# Redesigning a minibinder against an anti-sigma factor antagonist

The target is an anti-sigma factor antagonist.

Target sequence: MAEEHMTDAQSTEQAPHPGSGLSVTATTAHDACVLTLAGEIDHDTGETLRHALDPSLTGRPRIVADLRQVTFMDSSGINILLTAHHTATAAGGWLRLAAPTPAVLRTLQIVGLDQIIDCRPTLQDALDG

Starting binder: SRFLAEYLQYFDVLDALRRVEDELGDDDAYDYYLDNKDEVGRIFYEAVKGKGLSADELEEAFYRAALEVIKKARQ

A model of the two together, with the target as the first chain:
């Protein structure tokens, strides 16, 4: 189980393709896990997002989801982000959203998630606290 | 508003608003909603608070609240 799951099968996340897919890159900055997301968040990519936001996998209860390259988000993404927010909060941390594109920001505003999850216009703002 | 926040995880707001747009045949339904979302949230909350409704029932309650407010806003 370990070697094929650990060694080769996730050699790279897929680069986002026009109109499909979601790529995730995780880095660490100032005690937070920064997830750089690119592509579309929908039913087909939701599991990728949910897995990336799992605090047992991030290793940190402080998470910044950098949305600068996310071009679309639907209800799957909303529910996943809301769940991750509650999980991080329960662990004494937080989830922040950084740099949503105009299309994603509109979606966040429609559902009111921007009033529940700390949403910052830039990655720098999200990291500064 | 906080009225919607308590229930957001239990039903699909975007689907409910799509249904409002379909019913009214009005491309501007989302903009009317955004301009009036606090009133929609208040009406929704008063309709569902304390009732233990299912996801479908919550979505229906939200659909009806949004439809009512948007119809009035279009006047």
């Amino acid at each position: 189980m370990a070697e094929e799951h650990m060694t080769d099968a996730q050699s790279t996340e897929q680069a986002p393709h026009p109109g499909s897919g979601l790529s995730v890159t995780a880095t660490t900055a100032h005690d937070a896990c920064v997830l750089t997301l690119a592509g579309e968040i929908d039913h087909d990519t939701g599991e990728t997002l949910r897995h990336a936001l799992d605090p047992s996998l991030t290793g940190r209860p402080r998470i910044v989801a950098d949305l600068r390259q996310v071009t679309f988000m639907d209800s799957s993404g909303i529910n996943i982000l809301l769940t991750a927010h509650h999980t991080a909060t329960a662990a004494g941390g937080w989830l922040r959203l950084a740099a949503p594109t105009p299309a994603v920001l509109r979606t966040l505003q429609i559902v009111g998630l921007d009033q529940i999850i700390d949403c910052r216009p830039t990655l720098q703002d999200a990291l500064d606290g | 508003s906080r009225f919607l926040a308590e229930y957001l995880q239990y039903f699909d707001v975007l689907d409910a608003l799509r249904r409002v747009e379909d019913e009214l045949g009005d491309d501007d339904a989302y903009d009317y909603y955004l301009d009036n979302k606090d009133e929609v949230g208040r009406i929704f909350y008063e309709a569902v608070k304390g009732k233990g409704l299912s996801a479908d029932e919550l979505e229906e309650a939200f659909y009806r609240a949004a439809l009512e407010v948007i119809k009035k806003a279009r006047q």

All structures and binding effects here are inferred by computation, not measured.

## 1. Lys37 to Ala

The binder's Lys37, in helix 3, hydrogen-bonds to the backbone of target Gln109. When it becomes Ala, predicted binding stays about the same. Ala37 makes no lasting contact, so that bond seems dispensable. The starting design is kept.

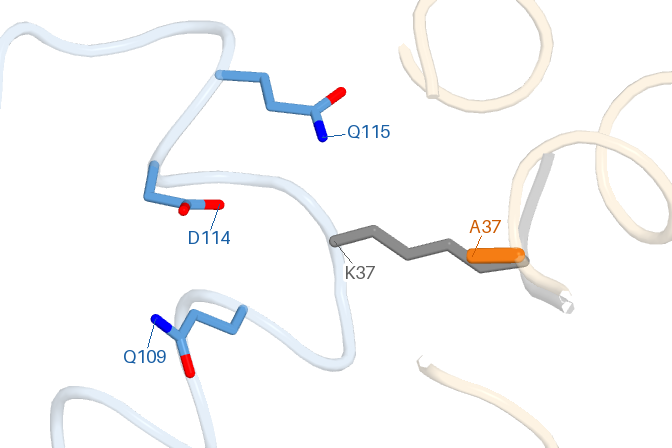
Lys37 to Ala near target Gln109, Asp114 and Gln115, with the old side chain gray, the new one orange and target residues blue. Throughout, dashed lines are the polar contacts of just the one model drawn; a bond that most other predictions lack is treated as absent in the text.

## 2. Ala5 to Ser, Leu14 to Phe, Lys37 to Ile

Ala5 in helix 1 rests against target Ile116, Leu14 in helix 2 against target Asp74, Thr107, Ile110 and Val111, and Lys37 bonds to target Gln109. With these replacements in place, predicted binding falls.

Ser5 keeps its contact, Phe14 loses Asp74, and Ile37 only grazes the target. Binder Asp12 also loses its hydrogen bond to target Ser75. The bulky Phe may fit poorly, but its effect is not isolated.

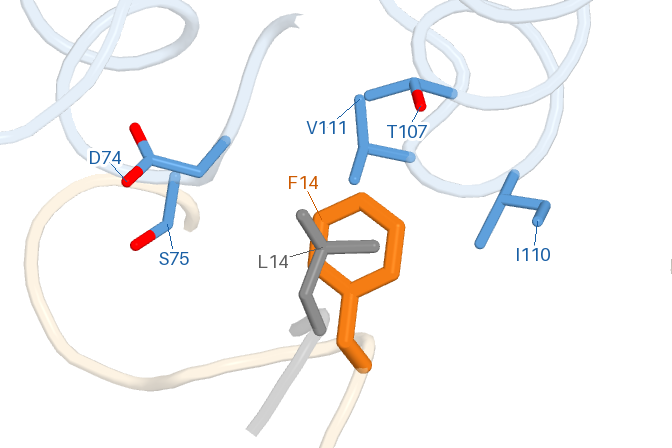
Leu14 to Phe among target Asp74, Ser75, Thr107, Ile110 and Val111.

## 3. Ser1 to Leu, Gln9 to Leu, Asp12 to Asn

Ser1 hydrogen-bonds through its backbone to target Gln115, Gln9 in helix 1 touches target Leu82, and loop residue Asp12 bonds to target Ser75. For this variant, the prediction is a loss in affinity. No reliable bound arrangement emerges, so contacts cannot show which replacement is responsible.

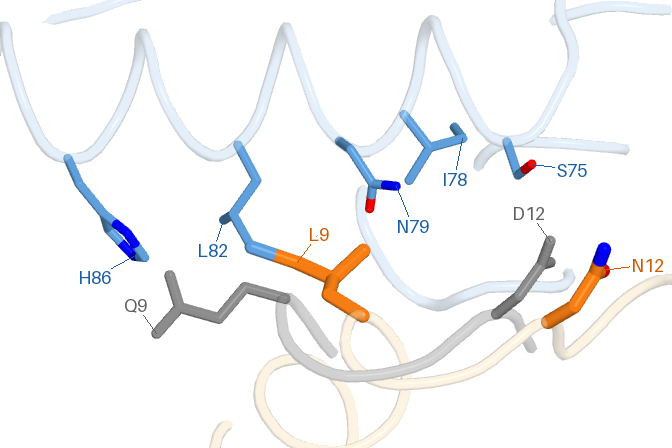
Gln9 to Leu and Asp12 to Asn near target Ser75, Asn79 and Leu82.

## 4. Ile43 to Arg

The binder's Ile43, in helix 3, has no stable contact with the target. The Arg variant is expected to roughly keep the affinity of the best design so far. Arg43 finds no partner either, and binder Ser1 loses its bond to target Gln115 at no apparent cost. The replacement is not kept.

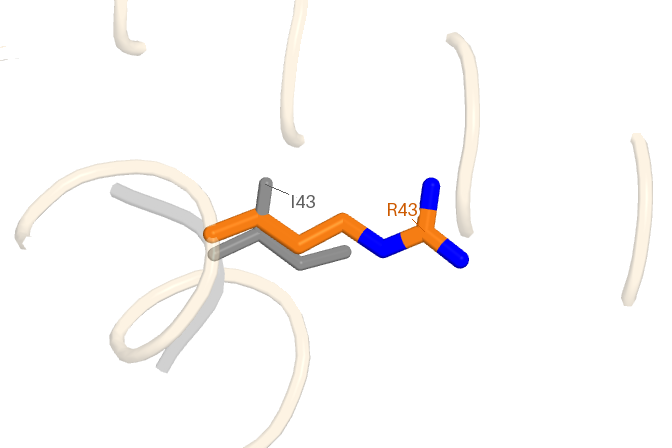
Ile43 to Arg, with no target residue close enough to draw.

## 5. Tyr30 to Glu

Tyr30, in the binder's helix 3, lies against target Ile110. If the binder is given Glu here, it is predicted to bind far better.

Glu30 still touches Ile110 and adds a salt bridge to target Arg106, which already pairs with binder Asp31. Glu probably suits this spot because its methylene groups cover the hydrophobic residue while its carboxylate reaches the positive charge. This candidate becomes the best design so far.

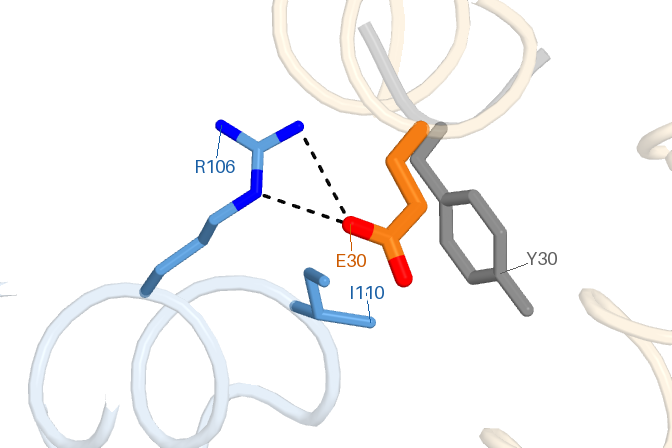
Tyr30 to Glu beside target Arg106 and Ile110.

## 6. Tyr33 to Val

Tyr33, in helix 3, leans on target Ile110 and hydrogen-bonds to its backbone. Val makes the binder bind far worse in the prediction, with no dependable placement on the target. The likely reason is that Val has neither the ring's reach nor its hydroxyl.

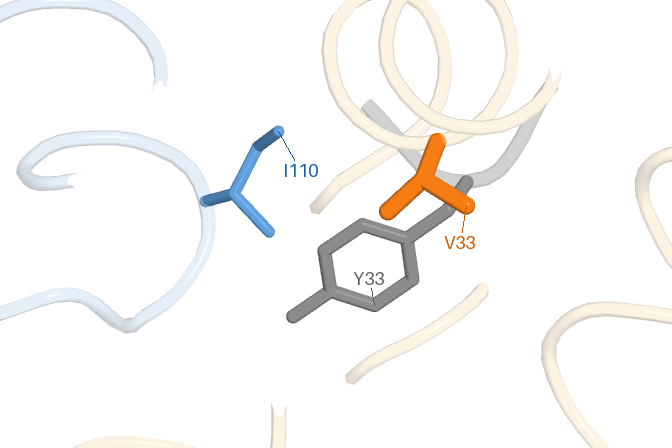
Tyr33 to Val beside target Ile110.

## 7. Leu4 to Lys

Leu4, in helix 1, only brushes target Ile110 and Val111. When Lys replaces it, binding is expected to weaken sharply. Lys4 grazes target Ile116 instead. Such light contacts do not explain the loss, though a charge may be costly beside this hydrophobic surface or may disturb the binder's own packing.

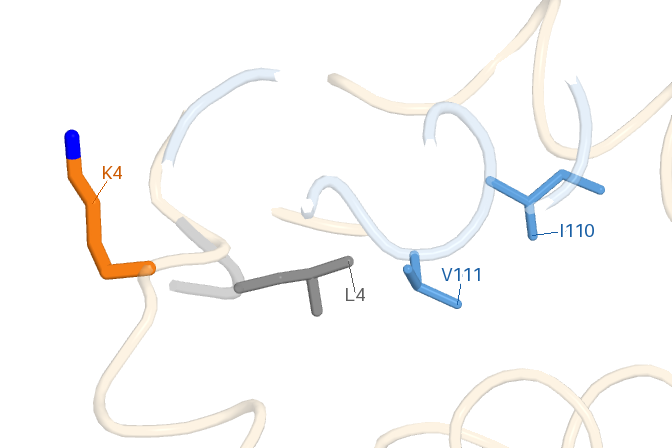
Leu4 to Lys near target Ile110 and Val111.

## 8. Leu4 to Phe, Leu14 to Val, Asp31 to Glu

Leu4 skims target Ile110 and Val111, Leu14 sits firmly on that patch, and Asp31 in helix 3 pairs with target Arg106. With all three replaced, modelled binding falls steeply, and the binder's position becomes uncertain. Each replacement preserves hydrophobicity or charge, which suggests that shape matters too, but none can be blamed alone.

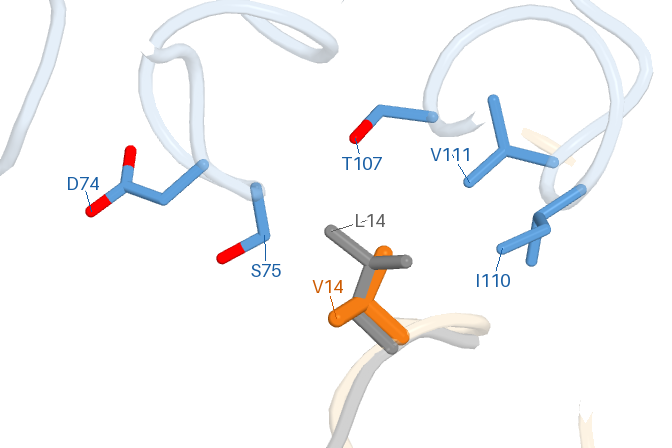
Leu14 to Val among target Asp74, Thr107, Ile110 and Val111.

## 9. Tyr33 to Arg

The binder's Tyr33 engages target Ile110 through both packing and a backbone hydrogen bond. The Arg variant shows a large computed loss in affinity and gives no trustworthy complex. Arg is long and can donate hydrogen bonds, so this result, together with Val, points to a need for the aromatic ring and the hydroxyl it positions.

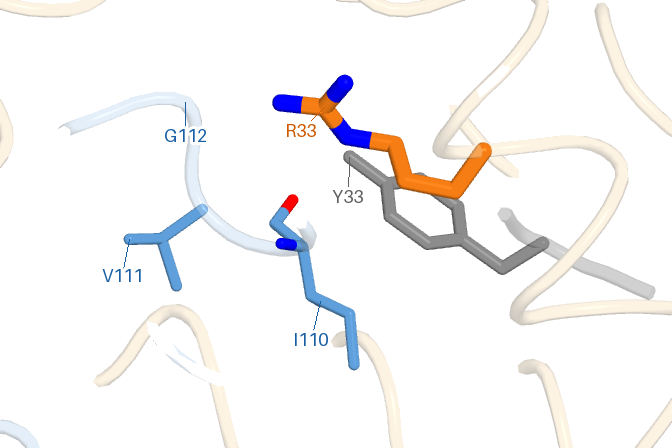
Tyr33 to Arg near target Ile110, Val111 and Gly112.

## 10. Leu14 to Ala

Leu14 spans target Asp74, Thr107, Ile110 and Val111. The Ala variant is predicted to lose much of its affinity, and it cannot be placed reliably on the target. A methyl group probably leaves empty the space that Leu fills. This single replacement gives more direct evidence for Leu14 than the Phe and Val candidates do.

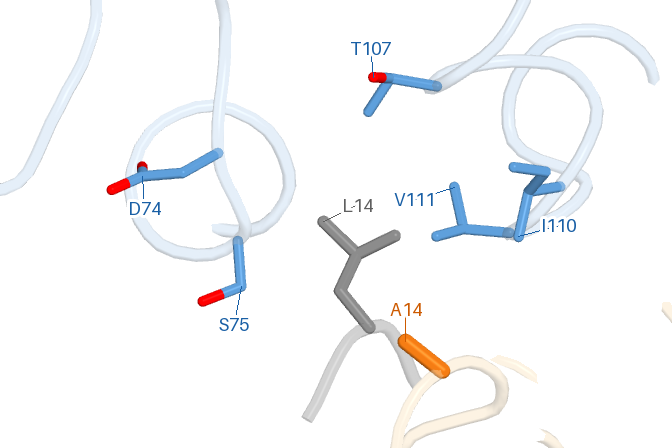
Leu14 to Ala among target Asp74, Thr107, Ile110 and Val111.

## 11. Phe3 to Tyr, Ala16 to Val, Glu30 to Tyr

Phe3 in helix 1 and Ala16 in helix 2 have no lasting target contacts, while Glu30 engages target Arg106 and Ile110. Given these replacements, the binder is expected to bind far worse.

Tyr30 keeps Ile110 but lacks the salt bridge, Tyr3 and Val16 stay off the interface, and binder Leu14 loses target Asp74 and Thr107. Candidate 5 makes the return to Tyr30 the likeliest cause, although the others may contribute.

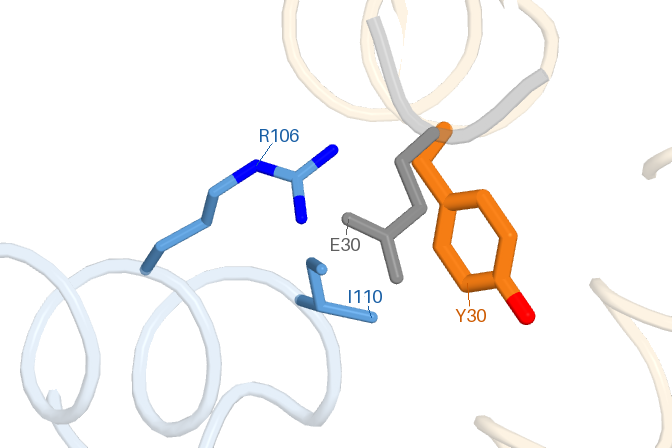
Glu30 to Tyr beside target Arg106 and Ile110.

## 12. Ala5 to Gly

The binder's Ala5 sits against target Ile116. Gly makes it a weaker binder in the prediction. Gly5 hardly reaches Ile116, and binder Leu8 loses contact with target Val111. Removing the methyl group plausibly costs both packing and helix stability.

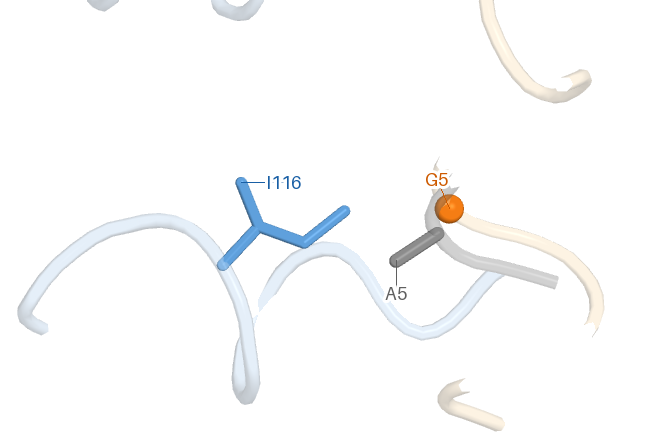
Ala5 to Gly beside target Ile116.

## 13. Ala5 to Ile, Leu8 to Arg, Glu30 to Asp

Ala5 touches target Ile116, Leu8 in helix 1 meets target Ile78, Leu82 and Val111, and Glu30 bridges to target Arg106. When these replacements are applied, modelled binding weakens greatly.

Ile5 keeps Ile116, Arg8 retains only Val111, and Asp30 touches target Ile110 without forming the salt bridge. A charge on a hydrophobic patch and an acid too short for Arg106 are both plausible causes, and this candidate cannot separate them.

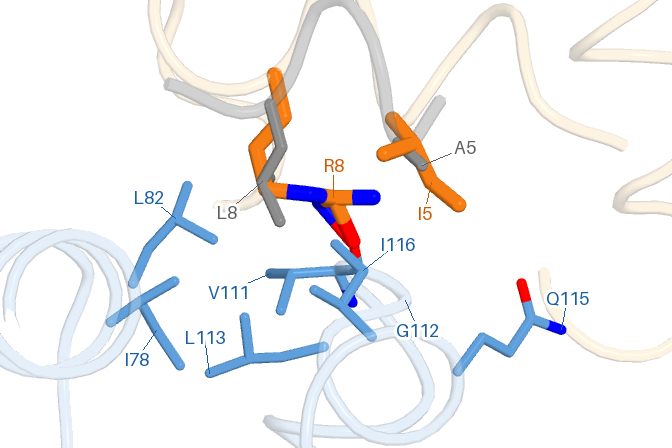
Leu8 to Arg and Ala5 to Ile near target Ile78, Leu82, Val111 and Ile116.

## 14. Gln9 to Asp

In the best design so far, Gln9 lightly touches target Asn79 and Leu82. With Asp in place, predicted binding falls. Asp9 settles against Leu82, while binder Leu8 loses its contact there. A carboxylate is probably a poor substitute for leucine beside this nonpolar residue.

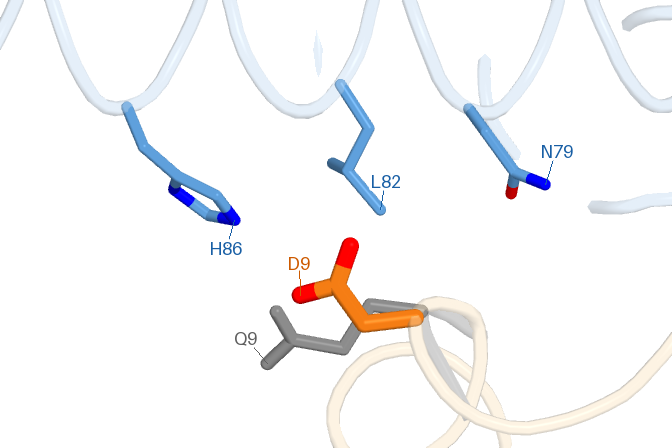
Gln9 to Asp near target Asn79, Leu82 and His86.

## 15. Gln9 to Pro, Lys37 to Arg, Ala47 to Glu

Gln9 skims target Asn79 and Leu82, Lys37 bonds to the backbone of target Gln109, and Ala47 in helix 3 has no regular target partner. For this variant, the prediction is a gain in affinity.

Pro9 rests on Leu82. Arg37 keeps the backbone bond, adds a salt bridge to target Asp114 and lies against target Gln115, while Glu47 stays off the interface. Elsewhere, binder Glu30 gains packing against target Arg106, and binder Leu8 loses target Val111.

Arg's broad guanidinium group and Pro's nonpolar ring could both help, but neither is tested alone. All three replacements are carried forward.

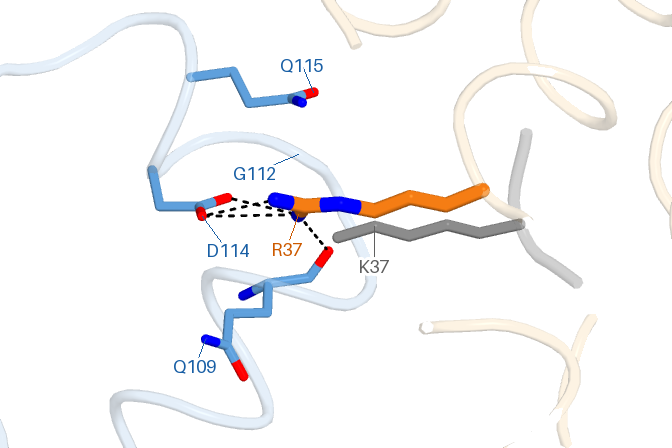
Lys37 to Arg near target Gln109, Asp114 and Gln115.

## 16. Lys72 to Arg

The binder's Lys72, in helix 4, makes no persistent target contact. The Arg variant is expected to keep about the same affinity. Arg72 makes none either, as fits a conservative change outside the interface, and it is not kept.

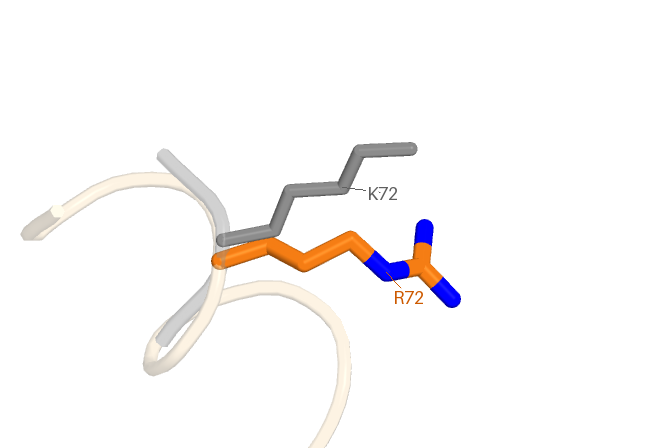
Lys72 to Arg, with no target residue near enough to show.

## 17. Glu30 to Lys, Arg37 to Met, Asp38 to Ile

Along helix 3, Glu30 pairs with target Arg106, Arg37 pairs with target Asp114, and Asp38 hydrogen-bonds to target Gln115. If the binder receives these replacements, it is predicted to bind far worse.

Lys30 keeps only target Ile110, Met37 just brushes target Gln109 and Ile110, and Ile38 has no stable contact. Binder Leu17 and Leu34 also lose target Ile110 and Arg106, respectively. Lost polar bonds and repulsion between Lys30 and Arg106 could each contribute.

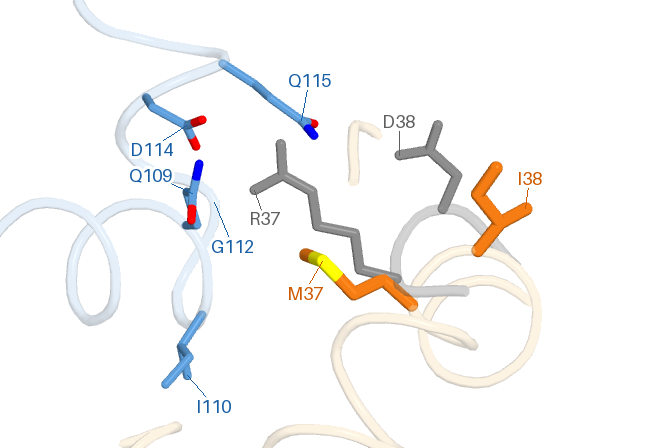
Arg37 to Met and Asp38 to Ile near target Gln109, Asp114 and Gln115.

## What this target wants from a binder

The best design overall is candidate 15, which carries Gln9 to Pro, Tyr30 to Glu, Lys37 to Arg and Ala47 to Glu. It is predicted to bind far better than the start, and its modelled interface is confident.

Final binder: SRFLAEYLPYFDVLDALRRVEDELGDDDAEDYYLDNRDEVGRIFYEEVKGKGLSADELEEAFYRAALEVIKKARQ

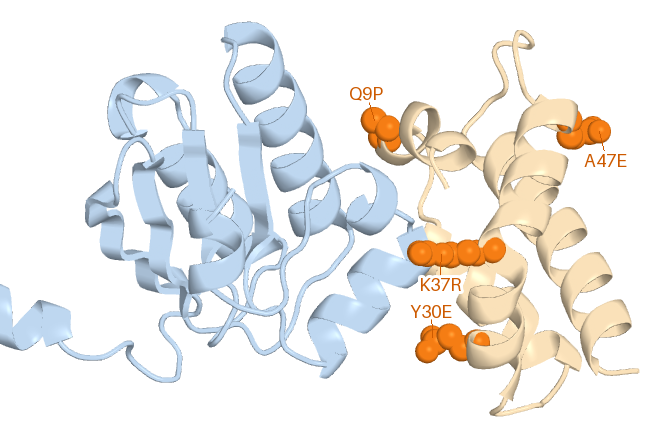
The final complex, with the target pale blue, the binder pale orange and side chains that differ from the start as orange spheres.

The predictions favor a closely fitted hydrophobic center, with binder Leu14 on target Thr107, Ile110 and Val111, and binder Tyr33 packed and hydrogen-bonded to Ile110. In helix 1, they favor keeping Leu4, Ala5 against target Ile116, and Leu8 against target Leu82.

Around that center, they favor complementary charges. The clearest case is binder Glu30, which joins Asp31 at target Arg106. Binder Arg37 facing target Asp114 and Pro9 on target Leu82 are supported only as part of a combination.

They argue against shrinking binder Leu14 or Ala5, swapping Tyr33 for Val or Arg, and giving up the Glu30 salt bridge. They also disfavor charges on the hydrophobic face of helix 1, namely Lys4, Asp9 and, less certainly, Arg8.